Engineer: The target is an Ig-like domain-containing protein from Escherichia coli.

Target sequence: PASASVKVGATTTLTFTVKPDGASDKAISVHSSDPQTATVTLNGLVATVKGVKQGSVSIVGMTADGNFVAVAAVAVSAAG

Starting nanobody: QVQLQESGGGLVAAGGSLRLSCAASGNTSNILIMGWYRQAPGKERELVASIFSFGLTYYADSVKGRFTISRDNAKNTVYLAMASLKPEDTAVYYCAAIDRDEFTGTVNLKTDFAYWGQGTQVTVSS

The predicted pose of the binder on its target:
Amino acid sequence: PASASVKVGATTTLTFTVKPDGASDKAISVHSSDPQTATVTLNGLVATVKGVKQGSVSIVGMTADGNFVAVAAVAVSAAG
Amino acid sequence: QVQLQESGGGLVAAGGSLRLSCAASGNTSNILIMGWYRQAPGKERELVASIFSFGLTYYADSVKGRFTISRDNAKNTVYLAMASLKPEDTAVYYCAAIDRDEFTGTVNLKTDFAYWGQGTQVTVSS
């Protein structure tokens, strides 16, 4: 789950497991490093990434306290 | 390896401002996240702010709106601008960094940062 690709206008999914060792489940959030290139939304542990513009972004999942982090690279290619 | 050097701490009156700096040296090209933690006497170390190499930032709720983290990639330096300081901000502030290669799964930033500075004291008098 370190990388994925998507075309402009399409979506793909990523599953983040950002669970702390030895603690109860925490709410997580997802973030795009550049929403103008790709946006992301979260449903449960599954993030849906939508391509907006050709380029590359990182999609970050993190706990609300910012201490547990996972990162995936996403390439957005031109619509074909 | 990476070495981190903090500076800018000191004594300041409540309501005042300070700017902390953390300069990274060594093999810095692969650093993904840098951040600031703080530890007050008798308290656990807590994340204050972090910044990704691509610019995404995070702030603890206790400092939002008062602290700003920023990065100068050319100098491999991260800054923490602290404004409207309160006595409860008194702590030793630590800079930390983690390489991109350390992300083999979910990372716990409290324990999994590979590099830490020596700390700089910030004291806010009332």
């Amino acid at each position: 789950p370190a990388s994925a690709s998507v075309k402009v206008g399409a979506t793909t999914t990523l599953t983040f497991t950002v669970k702390p060792d030895g603690a109860s489940d925490k709410a997580i959030s997802v973030h795009s490093s550049d929403p103008q290139t790709a946006t992301v939304t979260l449903n449960g542990l599954v993030a849906t990434v939508k391509g907006v513009k050709q380029g590359s972004v990182s999609i970050v999942g993190m706990t609300a306290d910012g201490n547990f982090v996972a990162v995936a690279a996403v390439a957005v290619s031109a619509a074909g | 390896q990476v070495q981190l050097q903090e500076s800018g701490g000191g004594l300041v009156a409540a309501g005042g401002s300070l700017r902390l700096s953390c300069a990274a040296s060594g093999n810095t090209s692969n650093i993904l996240i840098m951040g600031w933690y703080r530890q007050a006497p008798g308290k656990e170390r807590e994340l204050v702010a972090s910044i990704f190499s691509f610019g995404l930032t995070y702030y603890a709720d206790s400092v939002k709106g008062r602290f700003t983290i920023s990065r100068d990639n050319a100098k491999n330096t991260v800054y923490l601008a602290m404004a409207s300081l309160k006595p409860e901000d008194t702590a030793v502030y630590y800079c930390a960094a983690i390489d991109r290669d350390e992300f083999t799964g979910t990372v716990n930033l409290k324990t999994d940062f590979a590099y830490w500075g020596q700390g700089t004291q910030v004291t806010v008098s009332s």

Analyst: All structures and effects here come from computational modelling and interface scoring, not from experiment.

Engineer: What does F103Y do in the binder's CDR3?

Analyst: F103 rests against target V69 and V71. The variant ranks lower than the starting design, which remains the baseline. No reliable pose emerges, but the added hydroxyl may be poorly suited to two nonpolar valines.

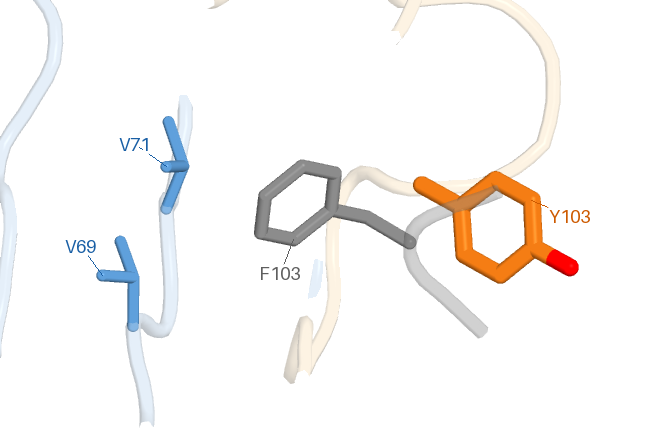
F103Y beside target V69 and V71, with the old side chain gray, the new one orange and target residues blue. Dashes in these pictures mark polar contacts in a single prediction; only those that persist from model to model count as bonds in the text.

Engineer: And the pair F52M/F103Y?

Analyst: This also replaces a CDR2 ring that covers target V60, M62 and V69. Predicted affinity is lower, and the pose is again uncertain. Since F103Y loses on its own, the methionine's effect is unclear.

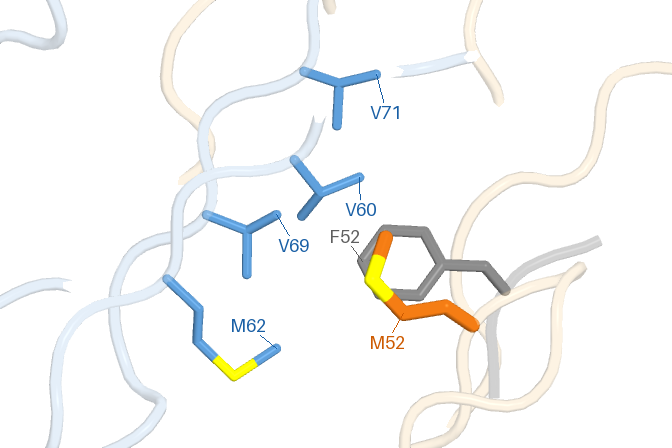
F52M with target V60, M62, V69 and V71.

Engineer: What about Y58I in CDR2?

Analyst: Y58 touches target M62, D65 and G66 and hydrogen bonds to the backbone of A64 and D65. The variant ranks about level, so the baseline stays. Isoleucine keeps the M62 and G66 contacts without the hydrogen bonds, while binder L47 loses touch with G66. Those bonds appear dispensable.

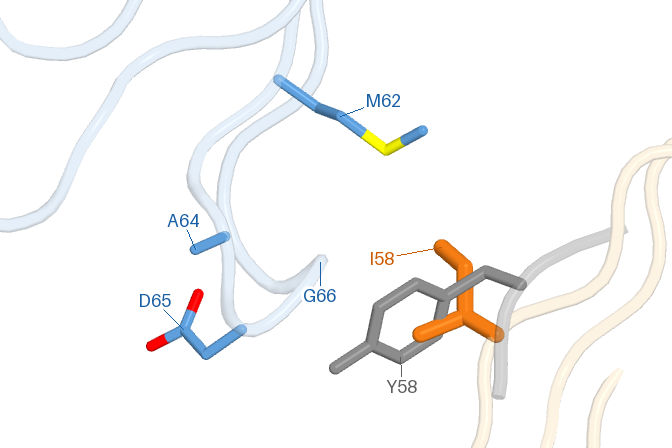
Y58I with target M62, A64, D65 and G66.

Engineer: How does F54H/K110N fare?

Analyst: F54 in CDR2 lies against target S33 and V60, and K110 in CDR3 against target N67. The predicted effect is negative, with no dependable pose. A polar histidine might suit the valine less well, but the two changes cannot be separated.

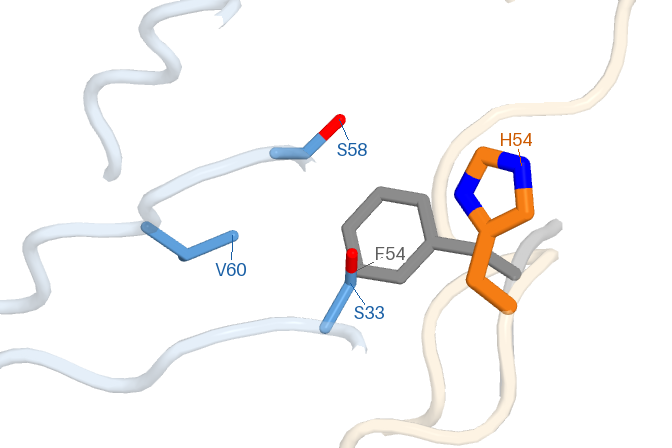
F54H with target S33, S58 and V60.

Engineer: What happens with L32F/D112E?

Analyst: L32 in CDR1 only grazes target V71, and D112 in CDR3 has no lasting target contact. This variant scores above the baseline and replaces it. F32 reaches across target S58, V60 and V71, while E112 stays off the target. The larger ring plausibly covers more of the nonpolar strand surface, although neither change is tested alone.

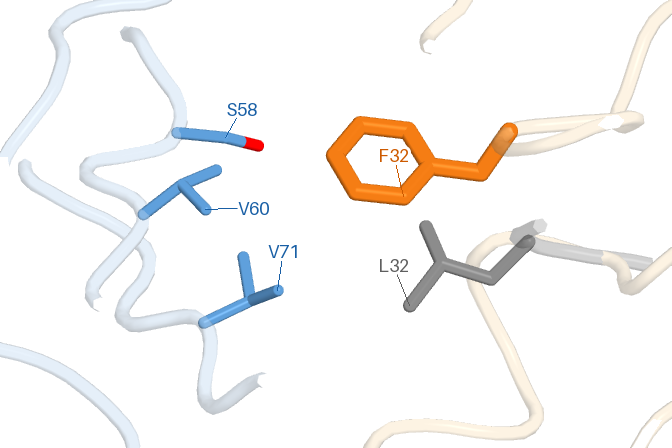
L32F with target S58, V60 and V71.

Engineer: From that baseline, what does F54I do?

Analyst: F54 still sits on target S33 and V60. Predicted affinity is lower with isoleucine, so phenylalanine stays. There is no trustworthy pose, but the result suggests that hydrophobicity alone is insufficient and that the ring's reach or flat shape matters.

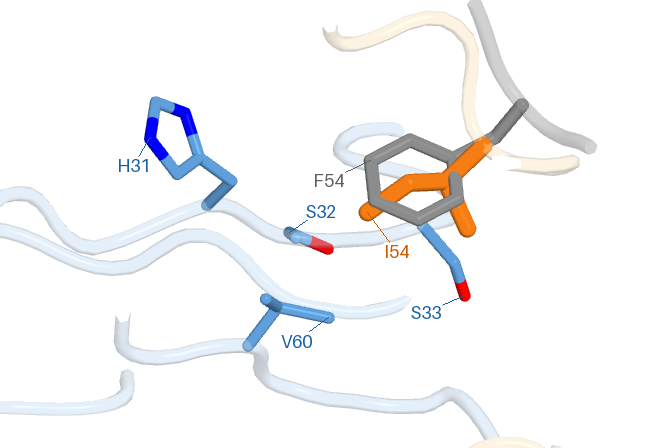
F54I, with the variant laid onto the earlier design's pose, near target H31, S32, S33 and V60.

Engineer: And F52V/L56I, both in CDR2?

Analyst: F52 spans target V60, M62 and V69, and L56 leans on target H31. The pair ranks lower. V52 only brushes V69, while I56 touches H31 and V60. Binder F54 and G105 gain contacts, but F32 loses target V60 and F103 loses both its valines. Shrinking a central side chain may make its neighbors rearrange, though L56I could contribute.

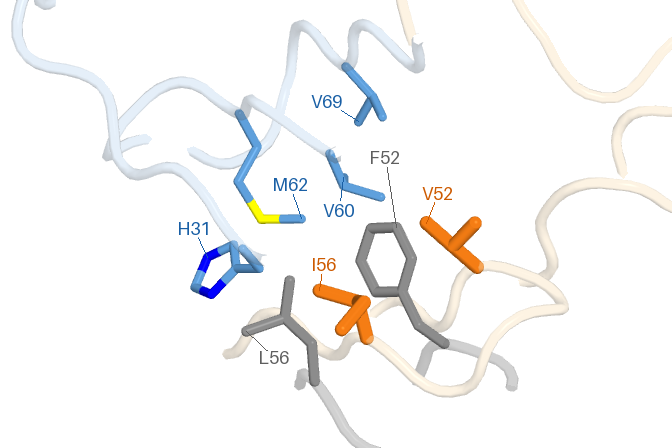
F52V and L56I with target H31, V60, M62 and V69.

Engineer: How does Y58H compare?

Analyst: In this baseline, Y58 contacts target D65 and G66 and hydrogen bonds to the D65 backbone. The predicted effect is positive, and H58 is carried forward. It keeps those interactions and adds target M62. A compact polar ring may fit between the methionine and the loop while still offering the hydrogen bond that isoleucine cannot.

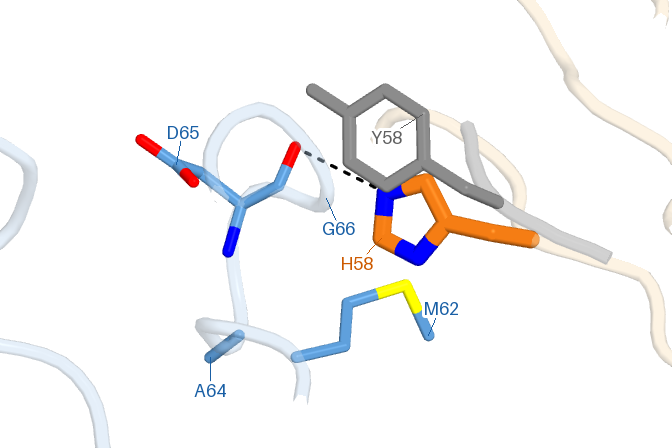
Y58H with target M62, A64, D65 and G66.

Engineer: What does K110L do?

Analyst: K110 makes only glancing contact with target N67 here. Predicted affinity is essentially unchanged, so lysine stays. Leucine settles against N67, but a polar asparagine probably offers little reward for a hydrophobic partner.

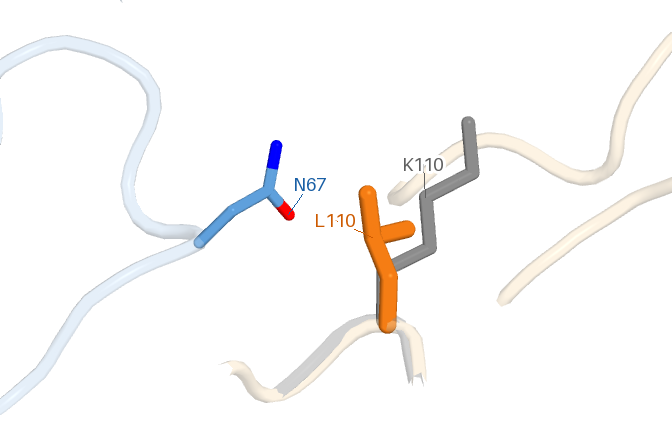
K110L beside target N67.

Engineer: And F113M, further along CDR3?

Analyst: F113 has no stable contact with the target. The variant ranks higher and becomes the baseline. M113 makes none either. Elsewhere, binder H58 shifts its backbone hydrogen bond from target D65 to A64, binder K110 engages target N67, and binder L47 leaves target G66. An indirect effect on loop shape is possible, but the contacts do not clearly explain the gain.

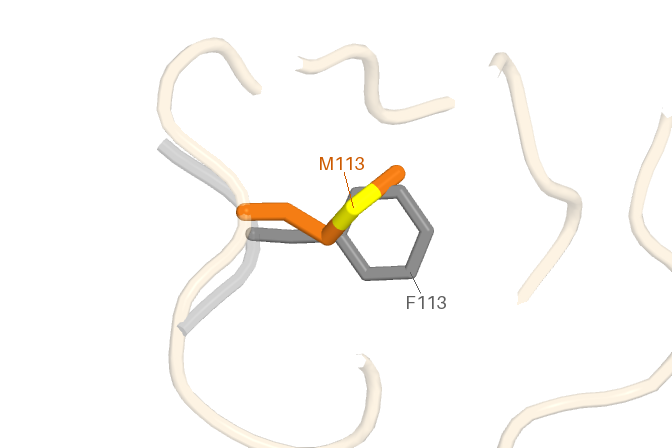
F113M, with no target residue near enough to be drawn.

Engineer: What comes of R100N/T106H?

Analyst: Both sit in CDR3. R100 hydrogen bonds to target S58 and lies along V71, while T106 bonds to the target's T17 backbone and touches F68. The variant scores far below the baseline. N100 loses steady contact, H106 meets target A70 instead, and binder F103 loses target V69. Losing both hydrogen bonds may be costly, despite a new backbone bond between binder G105 and target V71, but neither change can be singled out.

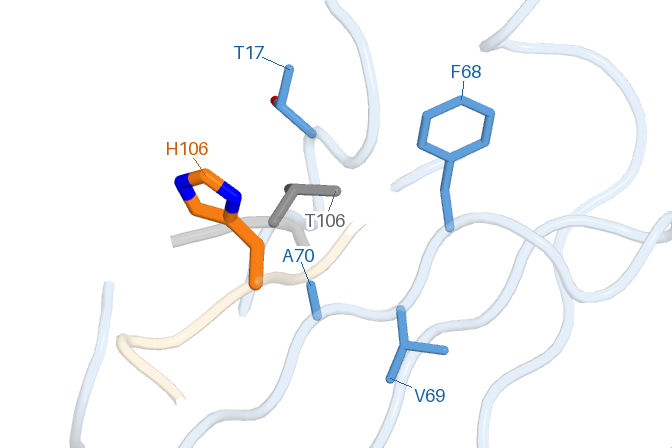
T106H with target T17, F68, V69 and A70.

Engineer: What about K110L now that M113 is present?

Analyst: K110 now rests against target N67. The predicted effect is again neutral, and the baseline holds. Leucine makes the same contact, suggesting that the positive charge matters little.

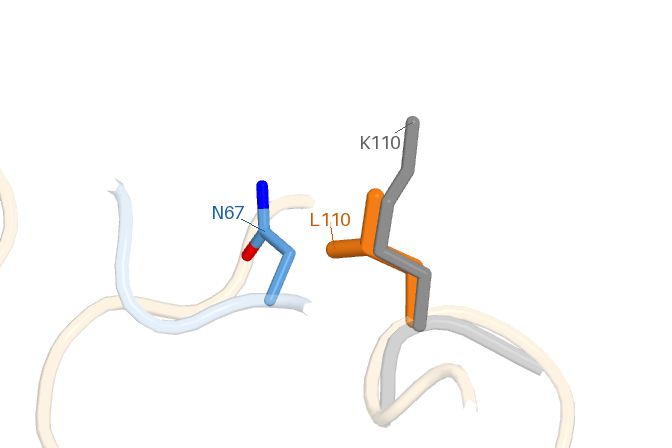
K110L next to target N67.

Engineer: How does T28I in CDR1 fare?

Analyst: T28 has no persistent target contact. Predicted affinity is lower with isoleucine. I28 also stays off the target, yet binder R100 loses target V71 and binder T106 loses its bond to target T17. The effect looks indirect, and the contacts leave its cause open.

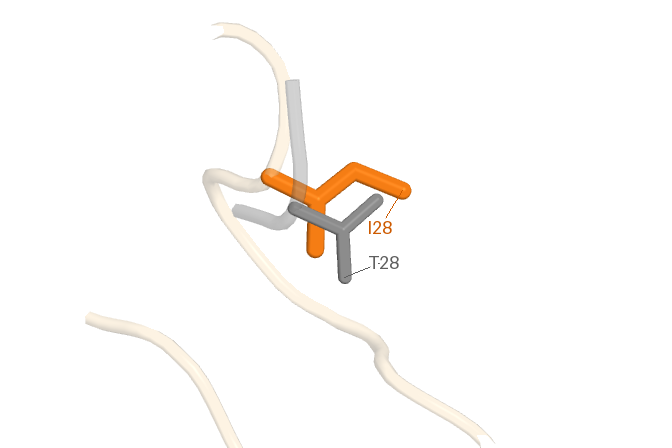
T28I, with no target residue close enough to show.

Engineer: What is the effect of F54S?

Analyst: F54 now covers target S32, S33 and V60. The predicted effect is strongly negative. Serine only skims target S33 and S58. Binder F32 loses target S58 and V60, and binder R100 loses its hydrogen bond, although binder L47, F52 and L56 pick up contacts. Together with F54I, this suggests that the ring both covers the surface and helps hold its neighbors in place.

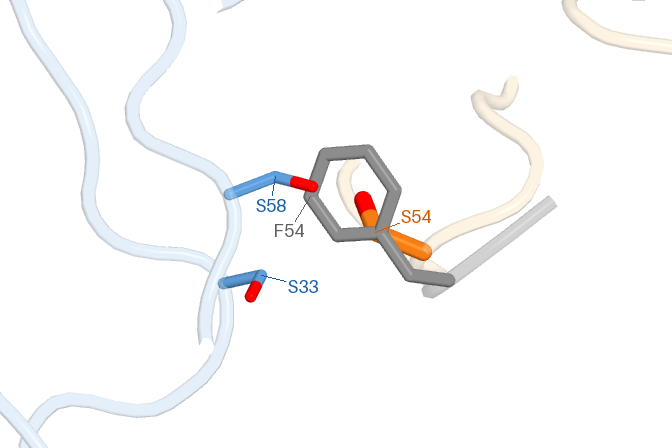
F54S, with the old binder laid onto the new pose, near target S33 and S58.

Engineer: And T106I/K110L?

Analyst: T106 bonds to the target's T17 backbone and touches F68, while K110 meets target N67. The variant scores about even with the baseline and is not adopted. I106 contacts target V18 and F68, and L110 keeps N67. The added nonpolar contact may offset the lost hydrogen bond.

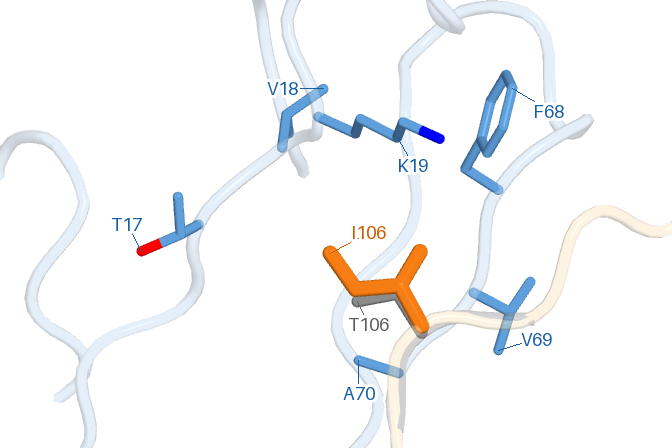
T106I with target T17, V18, K19, F68, V69 and A70.

Engineer: What does N30D do in CDR1?

Analyst: N30 does not steadily engage the target. Predicted affinity stays about the same, so asparagine remains. D30 has no regular partner on the target either, which probably explains why the new charge is tolerated.

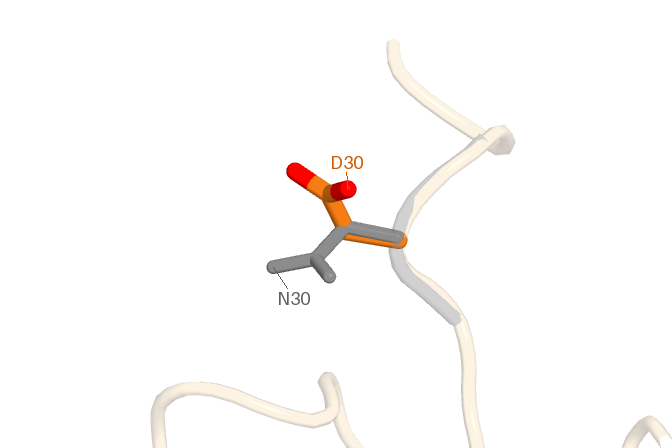
N30D, with no target residue within drawing range.

Engineer: How about L56H/F103Y?

Analyst: L56 touches target H31, and F103 covers target V69 and V71. This variant ranks far lower. H56 keeps the H31 contact and adds a hydrogen bond to it, but Y103 only grazes V71. Binder F32 loses target S58 and V60, and binder T106 loses its bond to target T17, while binder G105 gains a backbone bond to V71. Tyrosine is a likely contributor, given its result alone, though H56 may add to the loss.

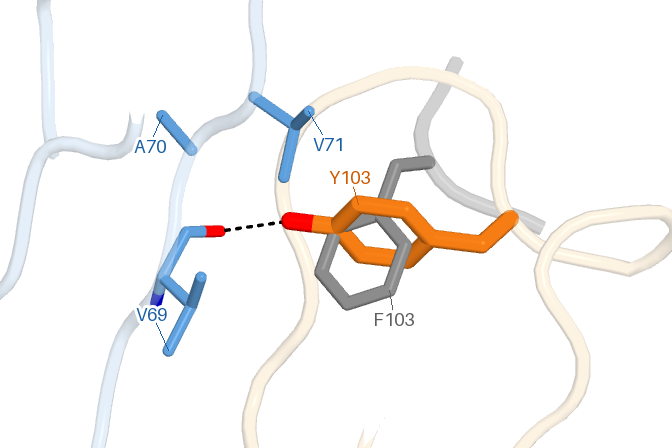
F103Y with target V69, A70 and V71.

Engineer: Which design comes out best overall?

Analyst: The one carrying L32F/Y58H/D112E/F113M. It ranks far higher than the start, and its interface is predicted with confidence.

Final sequence: QVQLQESGGGLVAAGGSLRLSCAASGNTSNIFIMGWYRQAPGKERELVASIFSFGLTHYADSVKGRFTISRDNAKNTVYLAMASLKPEDTAVYYCAAIDRDEFTGTVNLKTEMAYWGQGTQVTVSS

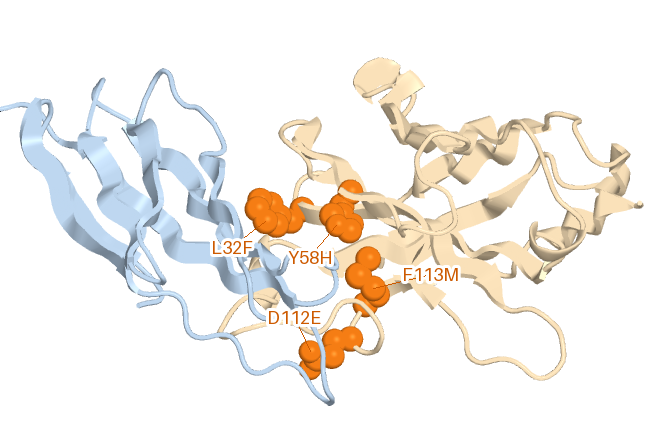
The whole final complex, with the target pale blue, the binder pale orange and the side chains that differ from the start as orange spheres.

Engineer: So what does this target want from a binder?

Analyst: The predictions favor nonpolar aromatic rings over the target's strand residues V60, M62, V69 and V71. Binder F52, F54 and F103 supply them, joined by F32, which arrives together with E112. At binder position 58, beside the target's A64 to G66 loop, histidine does best of the residues tried. Methionine is preferred at binder position 113, apparently for indirect reasons.

Around this core, the best model keeps binder L56 against target H31, backbone hydrogen bonds from binder V107 and L109 to target V69 and N67, and hydrogen bonds from binder R100 and T106 to target S58 and T17. The binder tolerates D30, L110 and the I106/L110 pair without gain.

The predictions argue against isoleucine or serine at binder position 54, tyrosine at 103 and isoleucine at 28, and against the pairs F52V/L56I, F54H/K110N and R100N/T106H. Several losing variants gain a hydrogen bond while their rings slip off the target's valines, so preserving that aromatic coverage appears to come first.